# Fitting a minibinder to methylglyoxal synthase

An arginine stands on one helix of methylglyoxal synthase from Lysobacter, a long, positively charged side chain among small and oily neighbours. Together with a second helix and a nearby loop, that surface formed the site for a 65-residue minibinder.

Target sequence: MSTTTAVSRRCVALIAHDSKKEALVEFARRHLAELARCEVVATQATAMLLRLRLGLDAVPMRPGPDGGDLQIAAKLAAGEISAVFFLRDVMVAQPHEADILALLRICDVCDVPYATNVATAWMLAQELFGRSESPEALRASDEAGESREPSGGPLGFQA

Starting binder: MKEFLKKLSEMILLAFMILAEARFEQFKKDNPGEENPEEKFKEHLRKKGEGKMELTFEAYLEANQ

Predicted structure:
Amino acid sequence: MSTTTAVSRRCVALIAHDSKKEALVEFARRHLAELARCEVVATQATAMLLRLRLGLDAVPMRPGPDGGDLQIAAKLAAGEISAVFFLRDVMVAQPHEADILALLRICDVCDVPYATNVATAWMLAQELFGRSESPEALRASDEAGESREPSGGPLGFQA
Amino acid sequence: MKEFLKKLSEMILLAFMILAEARFEQFKKDNPGEENPEEKFKEHLRKKGEGKMELTFEAYLEANQ
Repeated sequence: MSTTTAVSRRCVALIAHDSKKEALVEFARRHLAELARCEVVATQATAMLLRLRLGLDAVPMRPGPDGGDLQIAAKLAAGEISAVFFLRDVMVAQPHEADILALLRICDVCDVPYATNVATAWMLAQELFGRSESPEALRASDEAGESREPSGGPLGFQA
Repeated sequence: MKEFLKKLSEMILLAFMILAEARFEQFKKDNPGEENPEEKFKEHLRKKGEGKMELTFEAYLEANQ
């Protein structure tokens, strides 16, 4: 009866201001295998860049007249977007800033996780995609590994 | 099921209201001193062909009267 072969792919959004686009490309390169298994939504310029630099096929957001922001807002509210990676340049006024800031407010209202800088994006990706090795995760793992050493039983020659 | 669908539609409406408010607030900042900013914003949206946002904004105004 059921043909659950149509398991929905996880959907993520990738957005970056111009000065942050190289950082977004490097983030995406590092997670390329995982992102290739996602539906990726991106702004038009970012989608072009991801395709040209990485071969990653991202779905560009529709233009404003076609209701692109409403489309994304509905997907966020419906829980269809698992995470938003939006690398912001807060030092430069941006076109369409109000639309993008509203999108982040919608994420807050809908409990959709988002990252606005590279450090947070790395941490969010770790949780979203599983245990990719990172300097921070490696350091934390070392600390946890040492506490796992059984110290309660001096098994060695306490005998 | 019915409670899930109600919650979903309320969340979508809330997200739409957030968008309409943000667009309108930006329009007012870009057009200071406008005597009737609501009507001018609707005209602006019509000229840009943003019919979906115009309908959303009309719902926003209705909710805030």

All structures and outcomes here were predicted by computer, and none was measured. Each mutant was made from the best design so far, called the template, and compared with it. Swaps always refer to binder residues.

## The edges of the site

The first mutant combined E21Q and G49W. Glu21 had formed a salt bridge with the target's Arg105, while Gly49, in a binder loop, only grazed the target's Pro65. The calculation strongly disfavored the pair, and the starting design remained the template. No reliable complex emerged, so either the lost charge or the bulky ring in the loop could have been responsible.

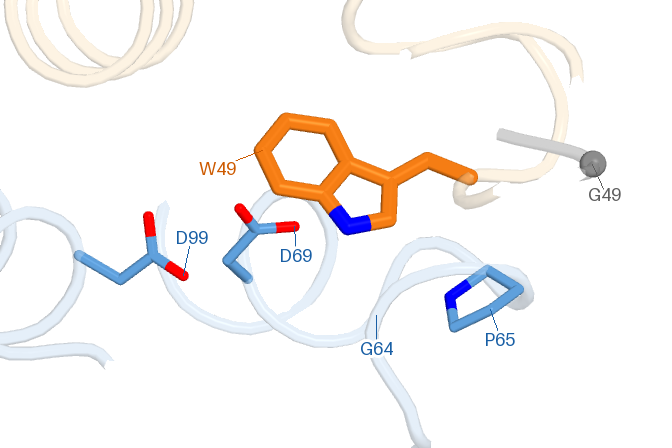
G49W overlaid on the template's pose near target Gly64, Pro65, Asp69 and Asp99, with the old side chain gray, the new one orange and target residues blue. Each close-up shows one of several predicted models, with close polar atoms joined by dashes; some don't hold up in repeat predictions, and the text doesn't count them.

Next came I12T and K48Q. Ile12 had rested against the target's Ala74 and Ala77, and Lys48 had brushed its Pro65. This mutant was favored and became the template. Thr12 kept the Ala74 contact and Gln48 still skimmed Pro65, while the binder's Leu8 and Ala15 lost their packing against target Ala78 and Ala73, respectively. These contacts did not explain the gain.

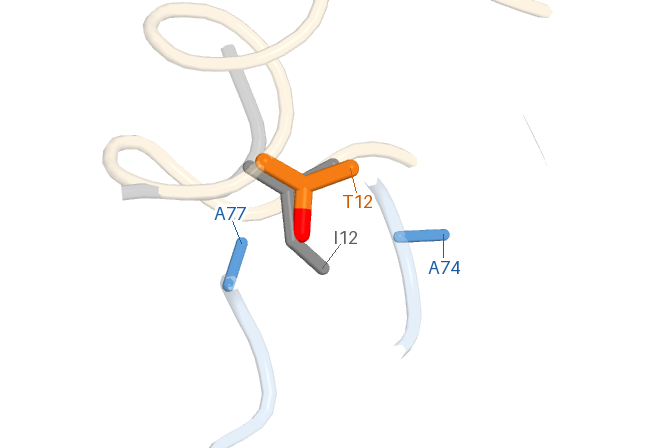
I12T beside the target's Ala74 and Ala77.

E50A was paired with L55D. Glu50 had leaned on the target's Pro65, close to its negatively charged Asp66, while Leu55 had no steady partner on the target. The calculation favored the result, and both swaps were carried forward. Ala50 still met Pro65, Gln48 settled against that proline, and the binder's Arg23 gained a hydrogen bond to the proline's backbone. Asp55 stayed off the interface. Relief of charge repulsion is a plausible reason, although neither swap was tested alone.

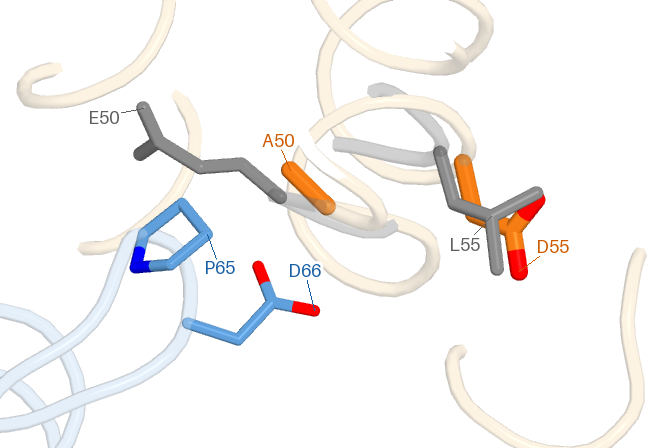
E50A and L55D, shown with target Pro65 and Asp66.

F4W and M11L changed Phe4, which made no lasting target contact, and Met11, which lay against the target's Ala77 and Cys110. The pair was favored, giving a new template. Leu11 touched the same residues, and Trp4 found no partner. Leucine may have filled the spot with less flexibility, or tryptophan may have helped the binder's own fold.

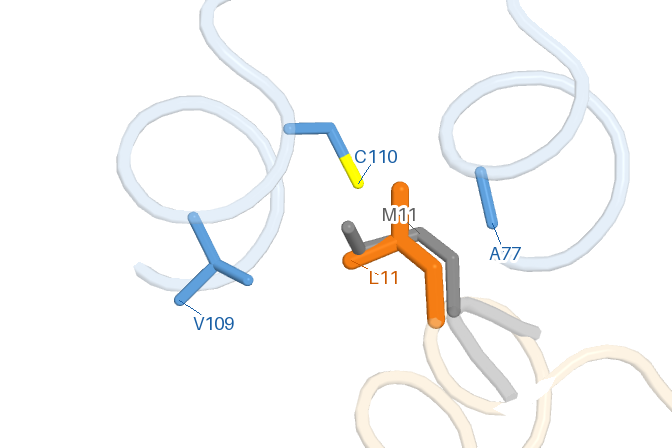
M11L near target Ala77, Val109 and Cys110.

T12D and Q26W sat toward opposite ends of the binder's second helix. Thr12 by now only grazed the target's Ala74 and Ala77, and Gln26 rested on its Ala98. This mutant was heavily disfavored and could not be placed with confidence, so the template stood. Alanines offer nothing to offset an aspartate's charge, and tryptophan may have been too large for its position.

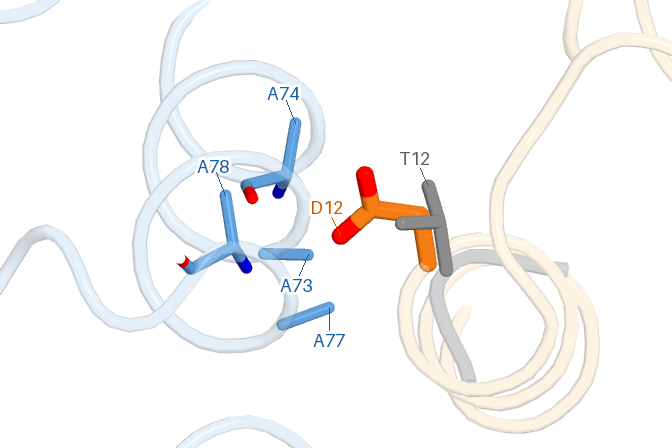
T12D overlaid on the template's pose, with target Ala73, Ala74, Ala77 and Ala78.

## The central helix and the surfaces around it

F16Y and I18T altered the middle of that helix. Phe16 had covered the target's Leu70, Ala73 and Ala74, and Ile18 its Ala102, Arg105 and Ile106. The calculation disfavored them by a wide margin. Tyr16 kept the same neighbours, but Thr18 no longer reached Ala102. Both swaps put a hydroxyl on a largely nonpolar surface, where shedding water was probably costly.

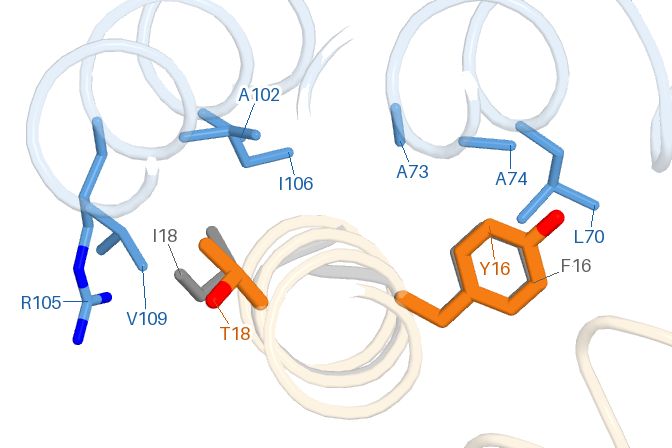
F16Y and I18T among target Leu70, Ala73, Ala74, Ala102, Arg105, Ile106 and Val109.

E10K and Y60W replaced Glu10 and Tyr60, neither in steady contact with the target. The calculation was essentially indifferent, and the template was kept. The new side chains also stayed clear of the interface, which likely explains the tie.

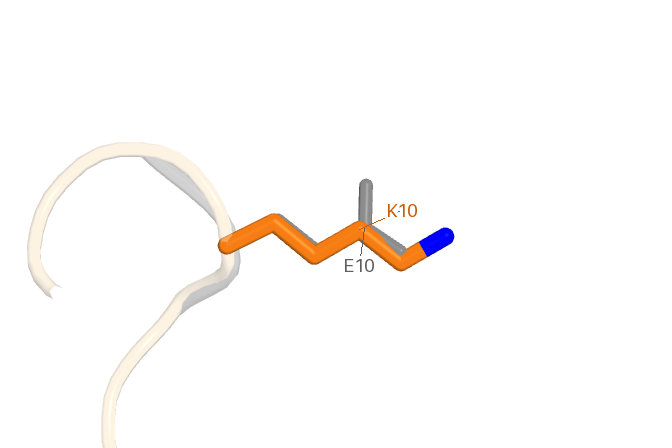
E10K, with no target residue near enough to draw.

In the L14R and R23H mutant, both positions faced the site. Leu14 had touched the target's Val109, while Arg23 had made a salt bridge with its Asp69 and a hydrogen bond to its Pro65 backbone. The pair was strongly disfavored, with no dependable binding pose. Histidine is shorter than arginine and mostly neutral, so it probably could not maintain those links, though Arg14 may have contributed.

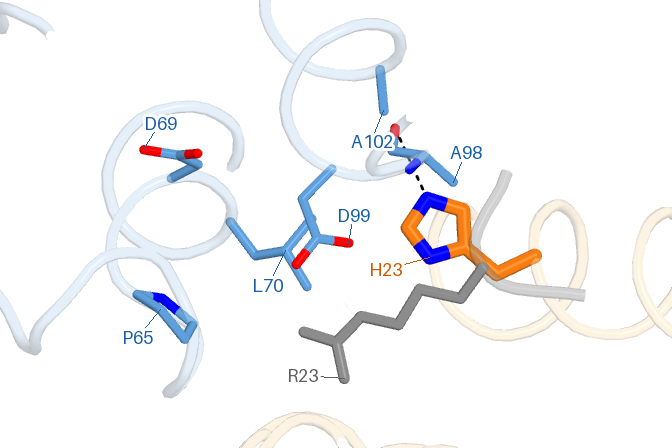
R23H with target Pro65, Asp69, Leu70, Ala98, Asp99 and Ala102.

Y60W returned alongside L61I, in the binder's fourth helix, where neither Tyr60 nor Leu61 had a regular target partner. The mutant was neither favored nor disfavored, and was not adopted. Trp60 and Ile61 made no lasting contact either, suggesting that this stretch mattered little to predicted binding.

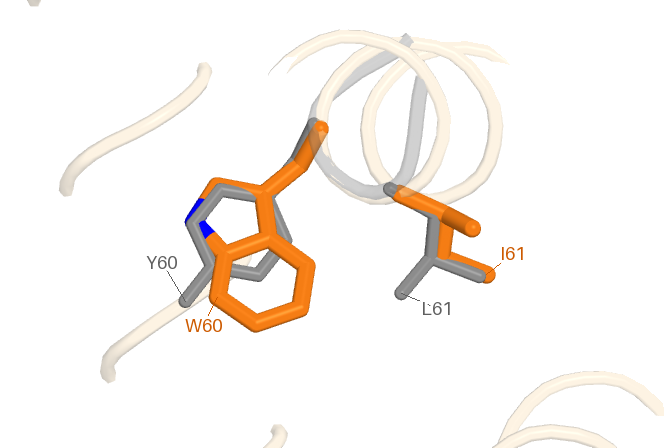
Y60W and L61I, with no target residue within drawing range.

L14K and I18M revisited Leu14, on the target's Val109, and Ile18, on its Ala102, Arg105 and Ile106. The calculation rated this mutant about level with the template, which stayed in place. Lys14 still lay against Val109, and Met18 traded Ala102 for Val109. Lysine's hydrocarbon stem can plausibly stand in for leucine, while methionine preserves nonpolar bulk.

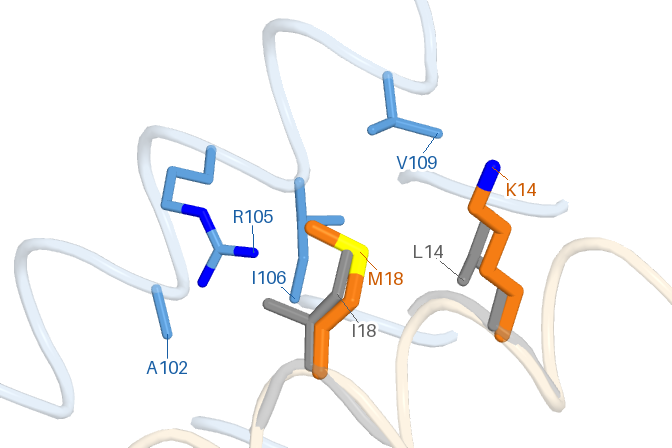
I18M and L14K beside target Ala102, Arg105, Ile106 and Val109.

## The surface around the target's Ile106

F16Y was then combined with L19H. Phe16 had contacted the target's Leu70, Ala73 and Ala74, and Leu19 had spanned both target helices, touching Asp69, Leu70, Ala73 and Ile106. The calculation sharply disfavored the mutant and gave no trustworthy pose. A polar ring may have suited Leu19's mostly oily seat poorly, but tyrosine's share remained unknown.

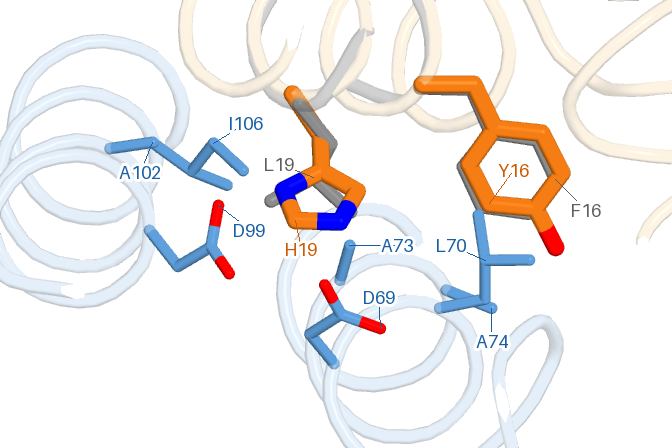
L19H and F16Y overlaid on the template's pose, with target Asp69, Leu70, Ala73, Ala74, Asp99, Ala102 and Ile106.

I18V came with Q48F. Ile18 had nestled against the target's Ala102, Arg105 and Ile106, and Gln48 against its Pro65. This combination was also strongly disfavored. Val18 retained its partners, whereas Phe48 only brushed the proline. Looser packing at the loop, the smaller volume of valine, or both could account for the drop.

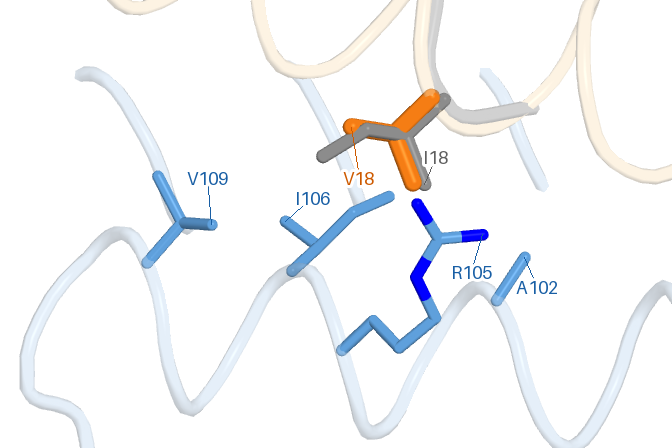
I18V facing target Ala102, Arg105, Ile106 and Val109.

I18Q and A22M changed the same isoleucine and, a helical turn away, Ala22, which had sat on the target's Ala98. They were heavily disfavored, and the binder's position became uncertain. Glutamine may have been too polar for the patch around Ile106, and methionine too big for an alanine's space.

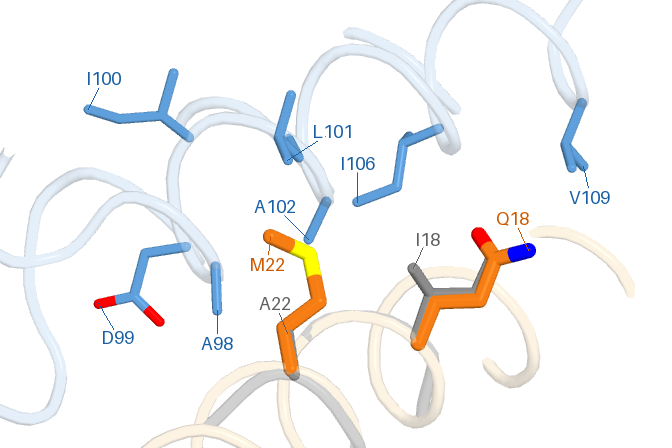
I18Q and A22M overlaid on the template's pose, with target residues including Ala98, Ala102, Ile106 and Val109.

L19M and A50I replaced Leu19, wedged among the target's Asp69, Leu70, Ala73 and Ile106, and Ala50, on its Pro65. The calculation strongly disfavored the pair. Met19 held only Asp69 and Leu70. Ile50 stayed on Pro65, but Arg23 lost its hydrogen bond to that proline, and the binder's Gly51 and Met53 lost their backbone hydrogen bonds to target Asp66. Methionine apparently bridged the helices less well, and the larger Ile50 may have shifted the loop.

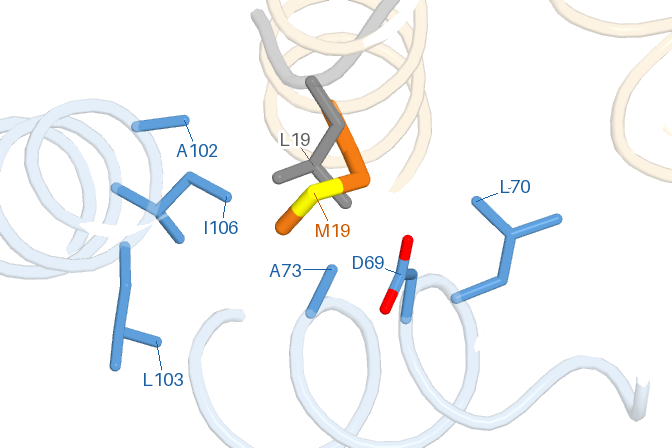
L19M among target Asp69, Leu70, Ala73, Ala102, Leu103 and Ile106.

## The flank at the target's Val109

L14D and E21Q involved Leu14, which had rested on the target's Val109, and Glu21, the salt bridge partner of its Arg105. The mutant was disfavored by a large margin and yielded no convincing complex. Aspartate lacks the long stem that may have made lysine acceptable at position 14. Both mutants containing E21Q fared badly, hinting that the salt bridge mattered, though each carried another swap.

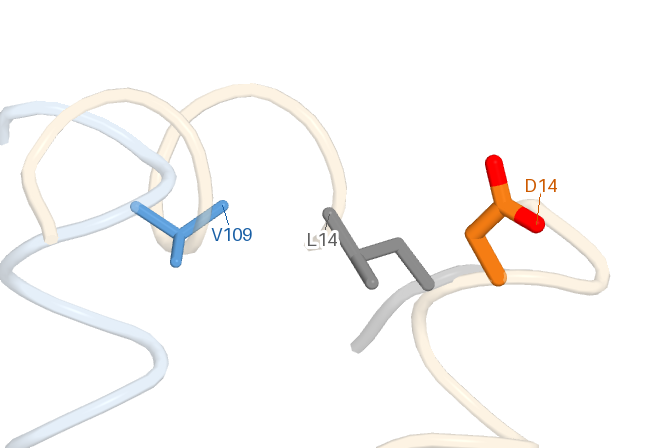
L14D overlaid on the template's pose beside target Val109.

A15F and Q48Y put aromatic rings in place of Ala15, which had touched the target's Ile106, and Gln48, which had touched its Pro65. The calculation strongly disfavored them. Phe15 reached target Ala77, Ile106, Val109 and Cys110, and Leu19 picked up target Leu103. However, Leu11 lost Cys110, and Tyr48 merely skimmed Pro65. The ring at position 15 may have crowded out its neighbour while packing at the loop loosened.

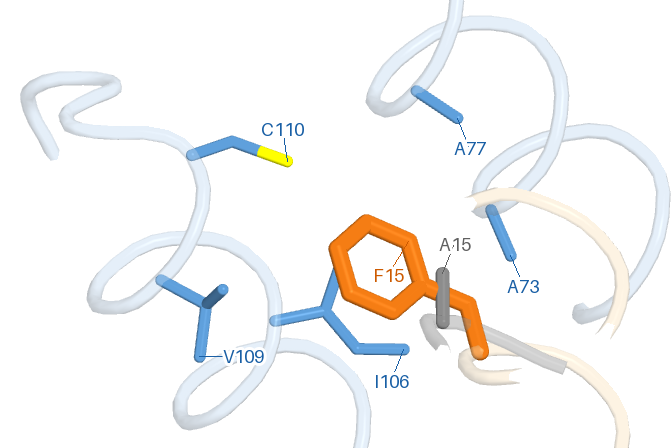
A15F with target Ala73, Ala77, Ile106, Val109 and Cys110.

## The whole interface

The best design was the template established by the fourth mutant, carrying F4W, M11L, I12T, K48Q, E50A and L55D. It was strongly favored over the start, and its interface was predicted with confidence.

Final binder: MKEWLKKLSELTLLAFMILAEARFEQFKKDNPGEENPEEKFKEHLRKQGAGKMEDTFEAYLEANQ

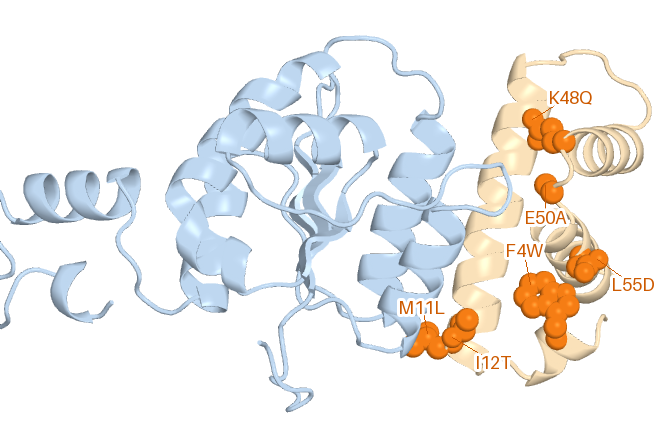
The final complex, with the target pale blue, the binder pale orange and side chains that differ from the start as orange spheres.

Because swaps came in pairs, the preferences of single positions are inferences. The predictions favored a nonpolar helical face built from the binder's Leu11, Ala15, Phe16, Ile18 and Leu19, with Leu19 bridging the target's helices. Positions 14 and 18 appeared to need substantial hydrocarbon, with lysine and methionine tolerated together. Beside this face, the favored design paired Glu21 with target Arg105 and Arg23 with target Asp69. At the target's loop, it set Gln48 and a small, neutral Ala50 against Pro65, and positions 51 to 53 made backbone hydrogen bonds to Asp66.

The predictions argued against added polarity at binder positions 16, 18 and 19, aspartate at 12 or 14, extra bulk at 15, 22, 26 or 48 to 50, and the loss of either salt bridge. They favored a close-fitting oily centre, flanked by charges complementary to the target's own.